# Recognition of ribosomal protein bL12 by a helical minibinder

The surface that this binder covers on the large ribosomal subunit protein bL12 from Mycoplasmatota lies in the target's N-terminal half. Its helices present nonpolar side chains bordered by lysines and lead into a stretch rich in alanine. The binder has 89 residues and meets this surface with three helices and a loop.

Target sequence: MAKLTKQAFVEALKEMSLLEIKELVDGLKEEFGIDPSAVAVAAGPAAAAEVEEKTEFNVVLKSFGDKKIEVIKVTREVTGLGLVEAKKLVETADAVIKENAKKDEAEALKAKFEAAGAVVEIV

Starting binder: SDYERIVRIAAHLIELAAVMYILFKQIIEERYKRGEPMTKKEFEEMLEMFEEIMSVIAQDGKKHGGSISEDRLVKFFSERLKEDYKKYQ

Predicted complex (target, then binder):
Amino acid sequence: MAKLTKQAFVEALKEMSLLEIKELVDGLKEEFGIDPSAVAVAAGPAAAAEVEEKTEFNVVLKSFGDKKIEVIKVTREVTGLGLVEAKKLVETADAVIKENAKKDEAEALKAKFEAAGAVVEIV
Amino acid sequence: SDYERIVRIAAHLIELAAVMYILFKQIIEERYKRGEPMTKKEFEEMLEMFEEIMSVIAQDGKKHGGSISEDRLVKFFSERLKEDYKKYQ
């Protein structure tokens, strides 16, 4: 008879869809006669403080660093601006390169500008 | 809406965490009822496993777009399980 190990359980959880997780929860509640609602309500405020966490970020250019021309080039590629406008933006304190980016997009933009020598902050 | 989806995802994962907590608490209670309360060493080993499960639940929530603090989720349930351990000695 096979026993479920911690490792197998954890790996299954990592692969489960949201529907599969809901079905697991419902099955456990039924099988064991568990009502988690009071505990879940108590836990919600503590864990749900993260529900108010940002899902959208702004990418802000803090400094063009040592390679101003390369940063201007990247800025033109990302923003679609002409040379004059991109240079003006790069020379602007705390220039906002992208508003309301998803986390992955914001991190990709930060990496691209940092590769050009810029200092970028995600806010 | 994205907010409604985020809240729904968080609620399902918190409910899973609550179910897991209750199951671990029942182990502590059952040992006590049998006159064989958990030793400190046994509890510490169980707690380590429990905290890893809570951490994975929080990480899985982030993968599905939900917003659950790993640190807060782990702390919330671990503190309660520690209280249960002390109660059933």

All structures and binding outcomes here are computer predictions, not measurements. Each candidate is made from, and compared with, the reference, meaning the best design so far.

## The second helix and the adjoining loop

The first candidate combines L23M and K63R, and the modelled interaction is about as strong as before. Methionine keeps the leucine's contact with target I34 but gives up F32. Arginine retains the lysine's hydrogen bond to the target backbone at K14 and adds one at L13. The changes may offset each other or may each matter little; neither is kept.

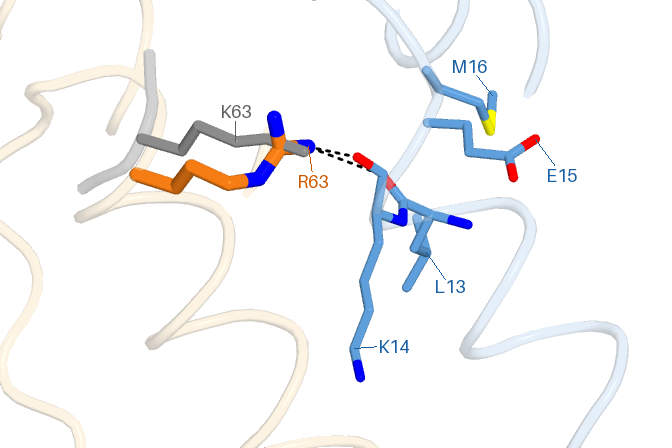
K63R beside target L13, K14, E15 and M16, with the old side chain gray, the new one orange and target residues blue. Each close-up shows one of several predicted models, with close polar atoms joined by dashes; the discussion ignores those that don't recur across predictions.

Together, M49D and D60V are predicted to stabilize the complex greatly. Aspartate at 49 preserves the methionine's contact with target K6 and adds a salt bridge to it. At 60, an aspartate that only grazed the target becomes a valine resting against target L13 and K14. Charge now meets charge and hydrocarbon meets hydrocarbon, so either substitution could account for the gain. This candidate becomes the reference.

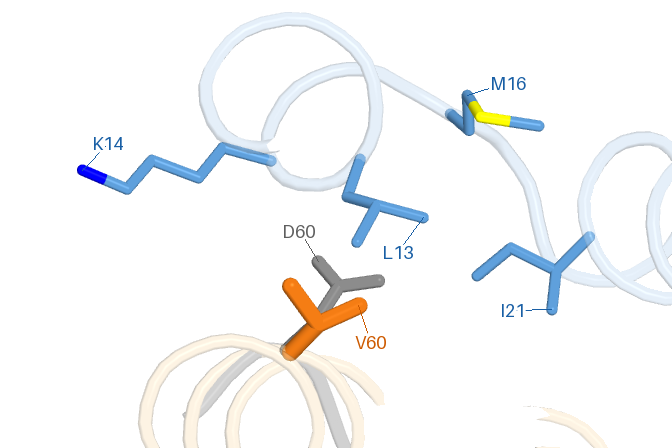
D60V with target L13, K14, M16 and I21.

S69D, in the binder's loop, leaves predicted stability essentially unchanged. Serine and aspartate both touch target A49 and form a backbone-to-backbone hydrogen bond with A47, which needs no particular side-chain group. Serine stays.

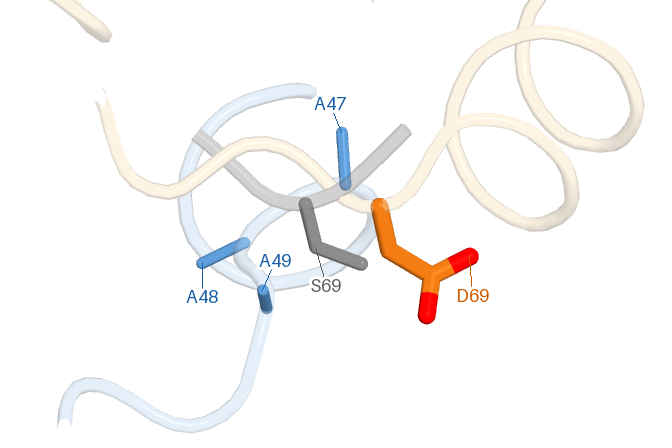
S69D alongside target A47, A48 and A49.

## Along the first helix

With L13R and E15D, the modelled interaction gets much weaker. Leucine lay against target I21, whereas arginine finds no lasting partner. Aspartate, one carbon shorter than glutamate, still meets target V25 but loses P36 and the salt bridge to K29. Both a charge at a nonpolar site and a shortened reach are plausible costs, and the pair is dropped.

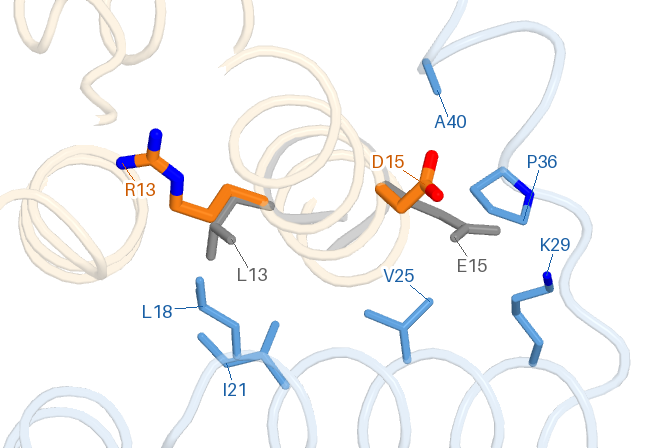
E15D and L13R among target L18, I21, V25, K29, P36 and A40.

M20Q makes little difference to predicted binding. Glutamine is polar but similar in length to methionine, and it maintains the contact with target F9, which may explain the tolerance. The reference keeps methionine.

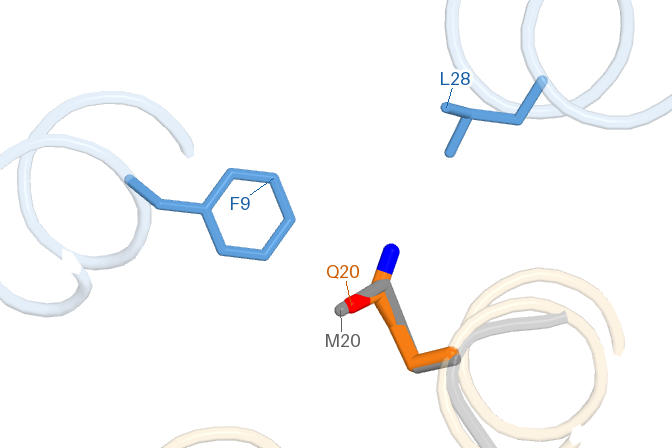
M20Q near target F9 and L28.

The modelled interaction gets stronger with H12L. In the reference, histidine contacts target K22; leucine holds that contact and also reaches I21. An aliphatic side chain probably fits the isoleucine and the hydrocarbon stem of the lysine better than a polar ring does. The substitution is carried forward.

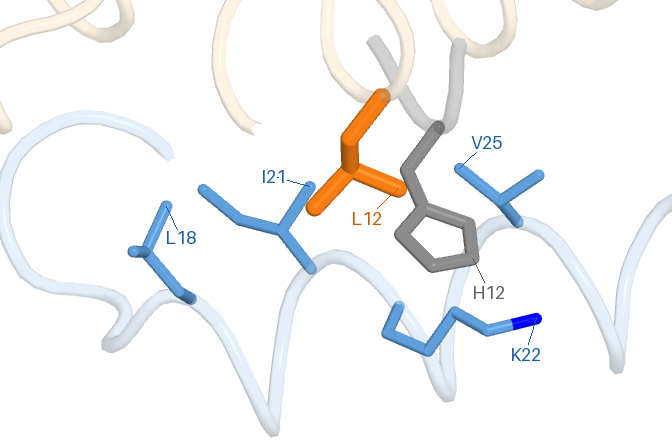
H12L facing target L18, I21, K22 and V25.

## The alanine-rich stretch and the patch before it

Pairing S67L with S69D has no appreciable effect on predicted stability. The loop keeps its main-chain hydrogen bonds with target A47 and A49, while leucine trades the serine hydroxyl's bond to A49 for nonpolar contact. Binder R72 also gains a salt bridge to target E50, without evident net benefit. The reference stands.

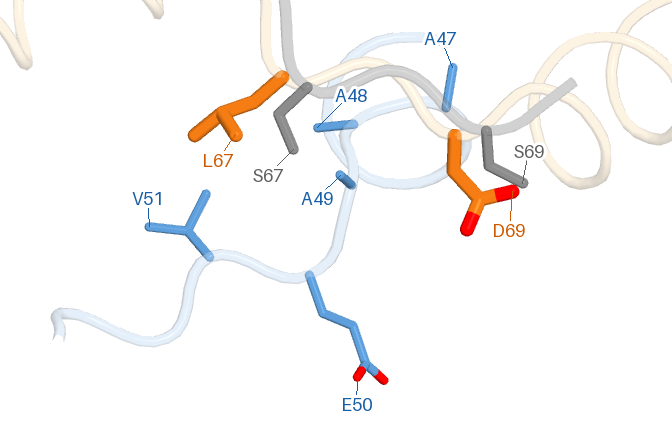
S67L and S69D along the target segment from A47 to V51.

V19W with R80Y is predicted to destabilize the complex. Valine sits among target L28, K29, I34 and P36. Tryptophan adds F32 to these, but binder L23 loses target I34, which suggests crowding. Position 80, in the third helix, only skims the target with either side chain. The effects are not separated, and neither substitution is retained.

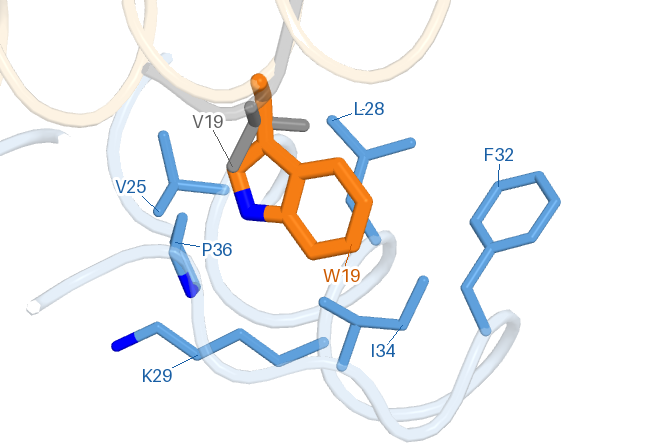
V19W amid target V25, L28, K29, F32, I34 and P36.

When the third helix takes L73Y and F76T, the modelled interaction weakens. Phenylalanine covered target A42, A43 and A46, whose small side chains leave room for a broad ring; threonine makes no persistent contact. Tyrosine at 73 meets target E50, where leucine met A47. The binder also shifts on the target and sheds first-helix contacts, so the cost may extend beyond the substituted sites. The candidate is set aside.

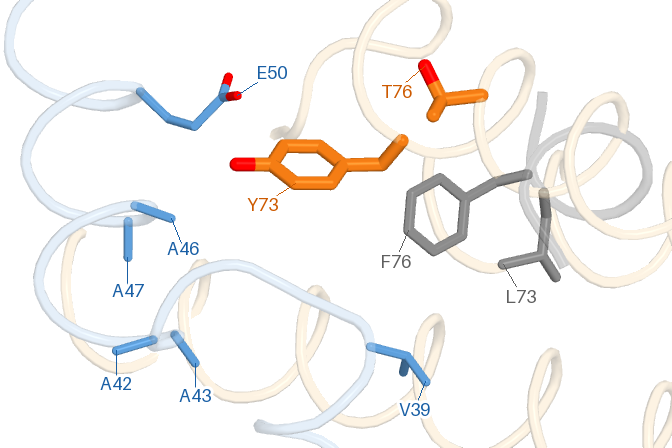
F76T and L73Y with target V39, A42, A43, A46, A47 and E50.

A large destabilization is predicted for A18I with I22N, both in the first helix. Alanine fitted against target V39 and A40, while the bulkier isoleucine meets V39, A42 and A43. Asparagine at 22 holds target I34 but loses P36, and the binder again changes position. Extra bulk at a close approach, polarity on a nonpolar patch, or both could be responsible. The reference is unchanged.

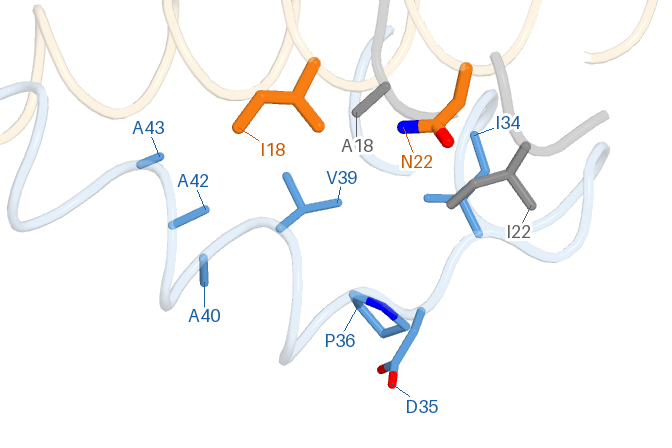
A18I and I22N opposite target I34, P36, V39, A40, A42 and A43.

## Around target K6 and V51

E52W and I57G, in the second helix, make the modelled interaction weaker. Tryptophan spreads over target K6, Q7 and V10 but cannot form the glutamate's salt bridge to K6. Position 57 hardly reaches target L13 before or after, although glycine may loosen the helix itself. Binder L13 and I53 also lose target contacts, and the pair is discarded.

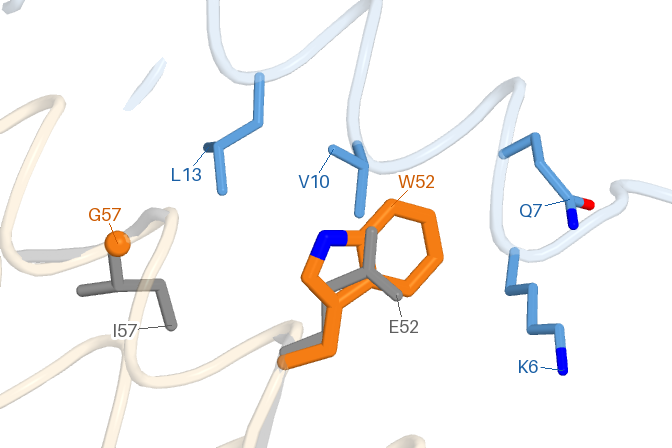
E52W and I57G near target K6, Q7, V10 and L13.

Predicted stability holds roughly level with E52Q and F77M. Glutamine replaces the salt bridge to target K6 with a hydrogen bond, suggesting that a neutral polar partner can serve here. Methionine, in the third helix, keeps the phenylalanine's contact with target V39 but not with A43. Neither is adopted.

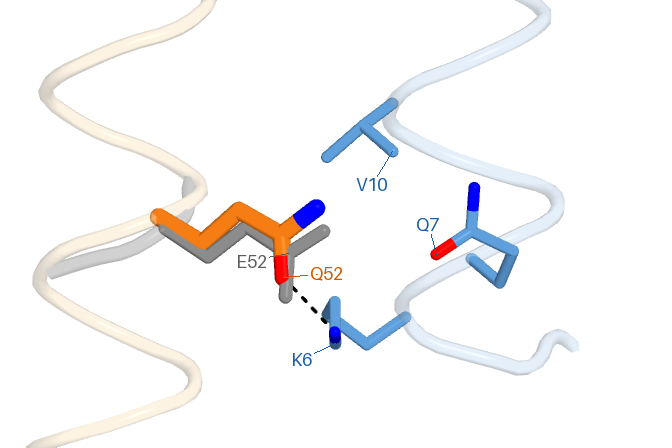
E52Q beside target K6, Q7 and V10.

The candidate bearing I6R and S67L is predicted to stabilize the complex. Position 6, early in the first helix, only brushes target V51 as either residue. Leucine at 67 preserves the main-chain bond to target A49 and the contact with V51, and binder R72 gains contact with target A47. These small differences do not readily explain the gain. S67L brought no benefit alongside S69D, but I6R is never tested alone, so the credit stays with the pair. Both enter the reference.

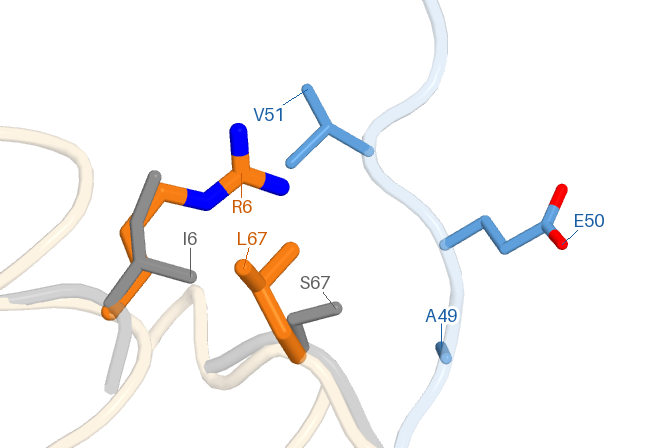
S67L and I6R with target A49, E50 and V51.

## Side chains across the three helices

The modelled interaction becomes far weaker with I22W and S69M. Isoleucine spanned target I34, P36 and V39, whereas tryptophan lies against F32 and I34. In the loop, methionine is left at the fringe of target A47, and the main-chain hydrogen bond there disappears. Disturbance at either site could contribute, and both substitutions are dropped.

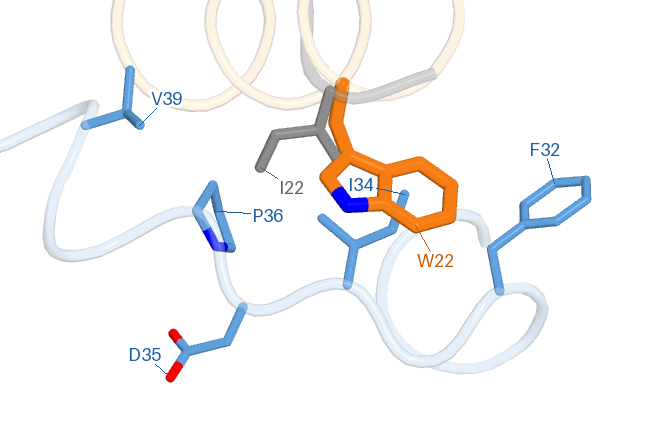
I22W beside target F32, I34, D35, P36 and V39.

H64I with L73W is predicted to destabilize the complex severely. Histidine, in the second helix, bonded to the target backbone at M16 and leaned on S17 and L18. The isoleucine side chain cannot form hydrogen bonds and scarcely reaches L18, and neighbouring binder K63 loses its bond to target K14. Tryptophan at 73 still meets target A47. The lost polar contacts offer a likely explanation, though the larger ring may share the blame. Neither change is kept.

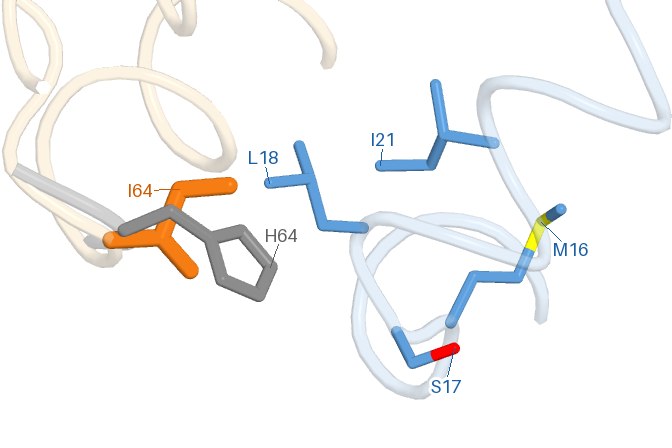
H64I next to target M16, S17, L18 and I21.

Combining V19W with E52Y weakens the modelled interaction sharply. Tryptophan again reaches target F32, while binder I22 loses target I34 and binder L23 loses both F32 and I34. Tyrosine touches target K6 and V10 but forfeits the salt bridge. Both candidates with V19W strip contacts from its neighbours, consistent with crowding, though neither isolates it. The reference remains in place.

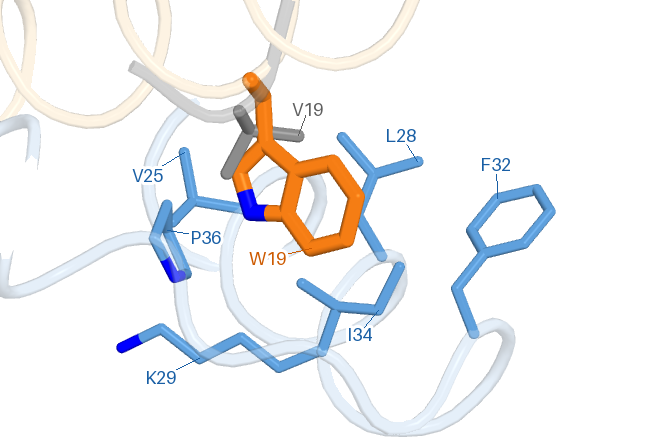
V19W surrounded by target V25, L28, K29, F32, I34 and P36.

On its own, V19K is predicted to destabilize the complex greatly. Lysine keeps much of the valine's packing and hydrogen-bonds to the target backbone at V25, but contact with target K29 is lost, as is the salt bridge from binder E15 to that residue. A positive charge probably sits poorly in this nonpolar patch next to a target lysine. Valine is retained.

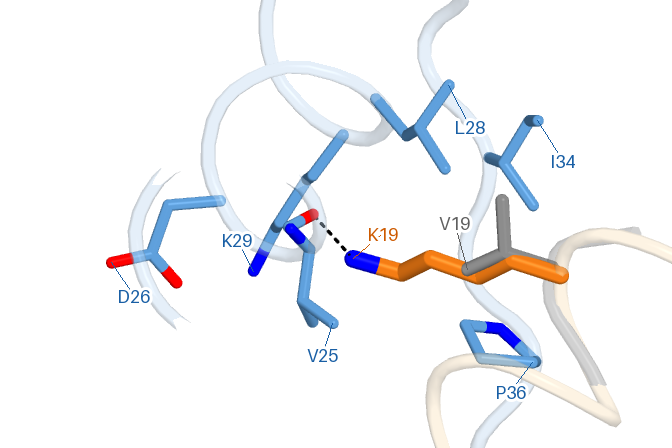
V19K among target V25, D26, L28, K29, I34 and P36.

K75E leaves the modelled interaction much as it was. Neither lysine nor glutamate at this third-helix position engages the target consistently, which likely explains why reversing the charge matters so little. The substitution is not carried forward.

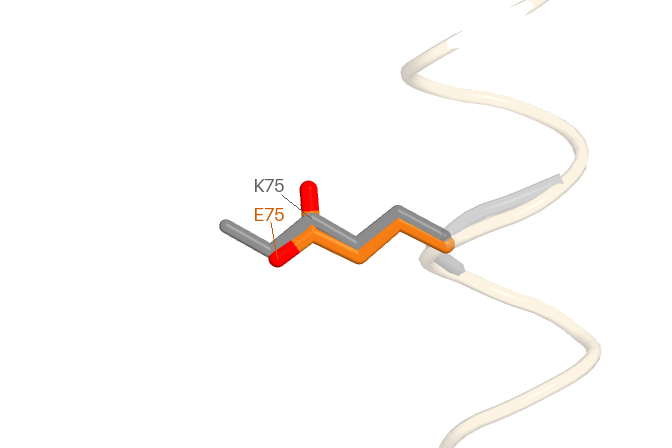
K75E on the binder, with no target residue near enough to be drawn.

## The interface as a whole

The best design overall carries I6R, H12L, M49D, D60V and S67L. Its modelled interaction is far stronger than that of the starting binder, and its interface is predicted with confidence.

Final binder: SDYERRVRIAALLIELAAVMYILFKQIIEERYKRGEPMTKKEFEEMLEDFEEIMSVIAQVGKKHGGLISEDRLVKFFSERLKEDYKKYQ

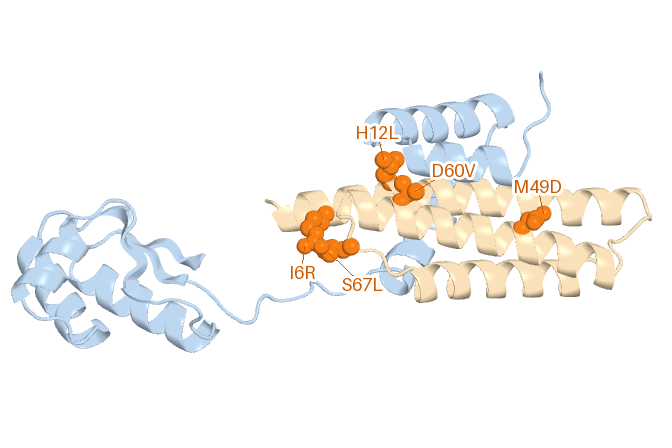
The whole final complex, with the target pale blue, the binder pale orange and side chains that differ from the start as orange spheres.

The predictions favor a first helix with a largely aliphatic face of moderate bulk. Binder L12 and L13 cover target I21, while a small A18, a compact V19 and I22 fit the target surface from L28 to A40. The evidence is most direct for leucine over histidine at 12 and valine over lysine at 19, since most other positions change in pairs. Nonpolar coverage continues with binder V60 against target L13 and K14, and with the ring of binder F76 over the target's alanines.

Around this core, the favored polar residues have definite partners. Binder E15 reaches target K29, and binder D49 and E52 pair with target K6, although glutamine appears acceptable at 52. Binder K63, H64 and R72 hydrogen-bond to the target backbone, as does the loop's main chain at 67 and 69. Binder positions 20 and 75 tolerate the substitutions tried.

The predictions argue against a positive charge at binder position 19. With the caution due to paired substitutions, they also discourage arginine at 13, a shorter acid at 15, extra bulk at 18, 19, 22 or 73, asparagine at 22, aromatic rings at 52, glycine at 57, methionine at 69, and the loss of H64 or F76.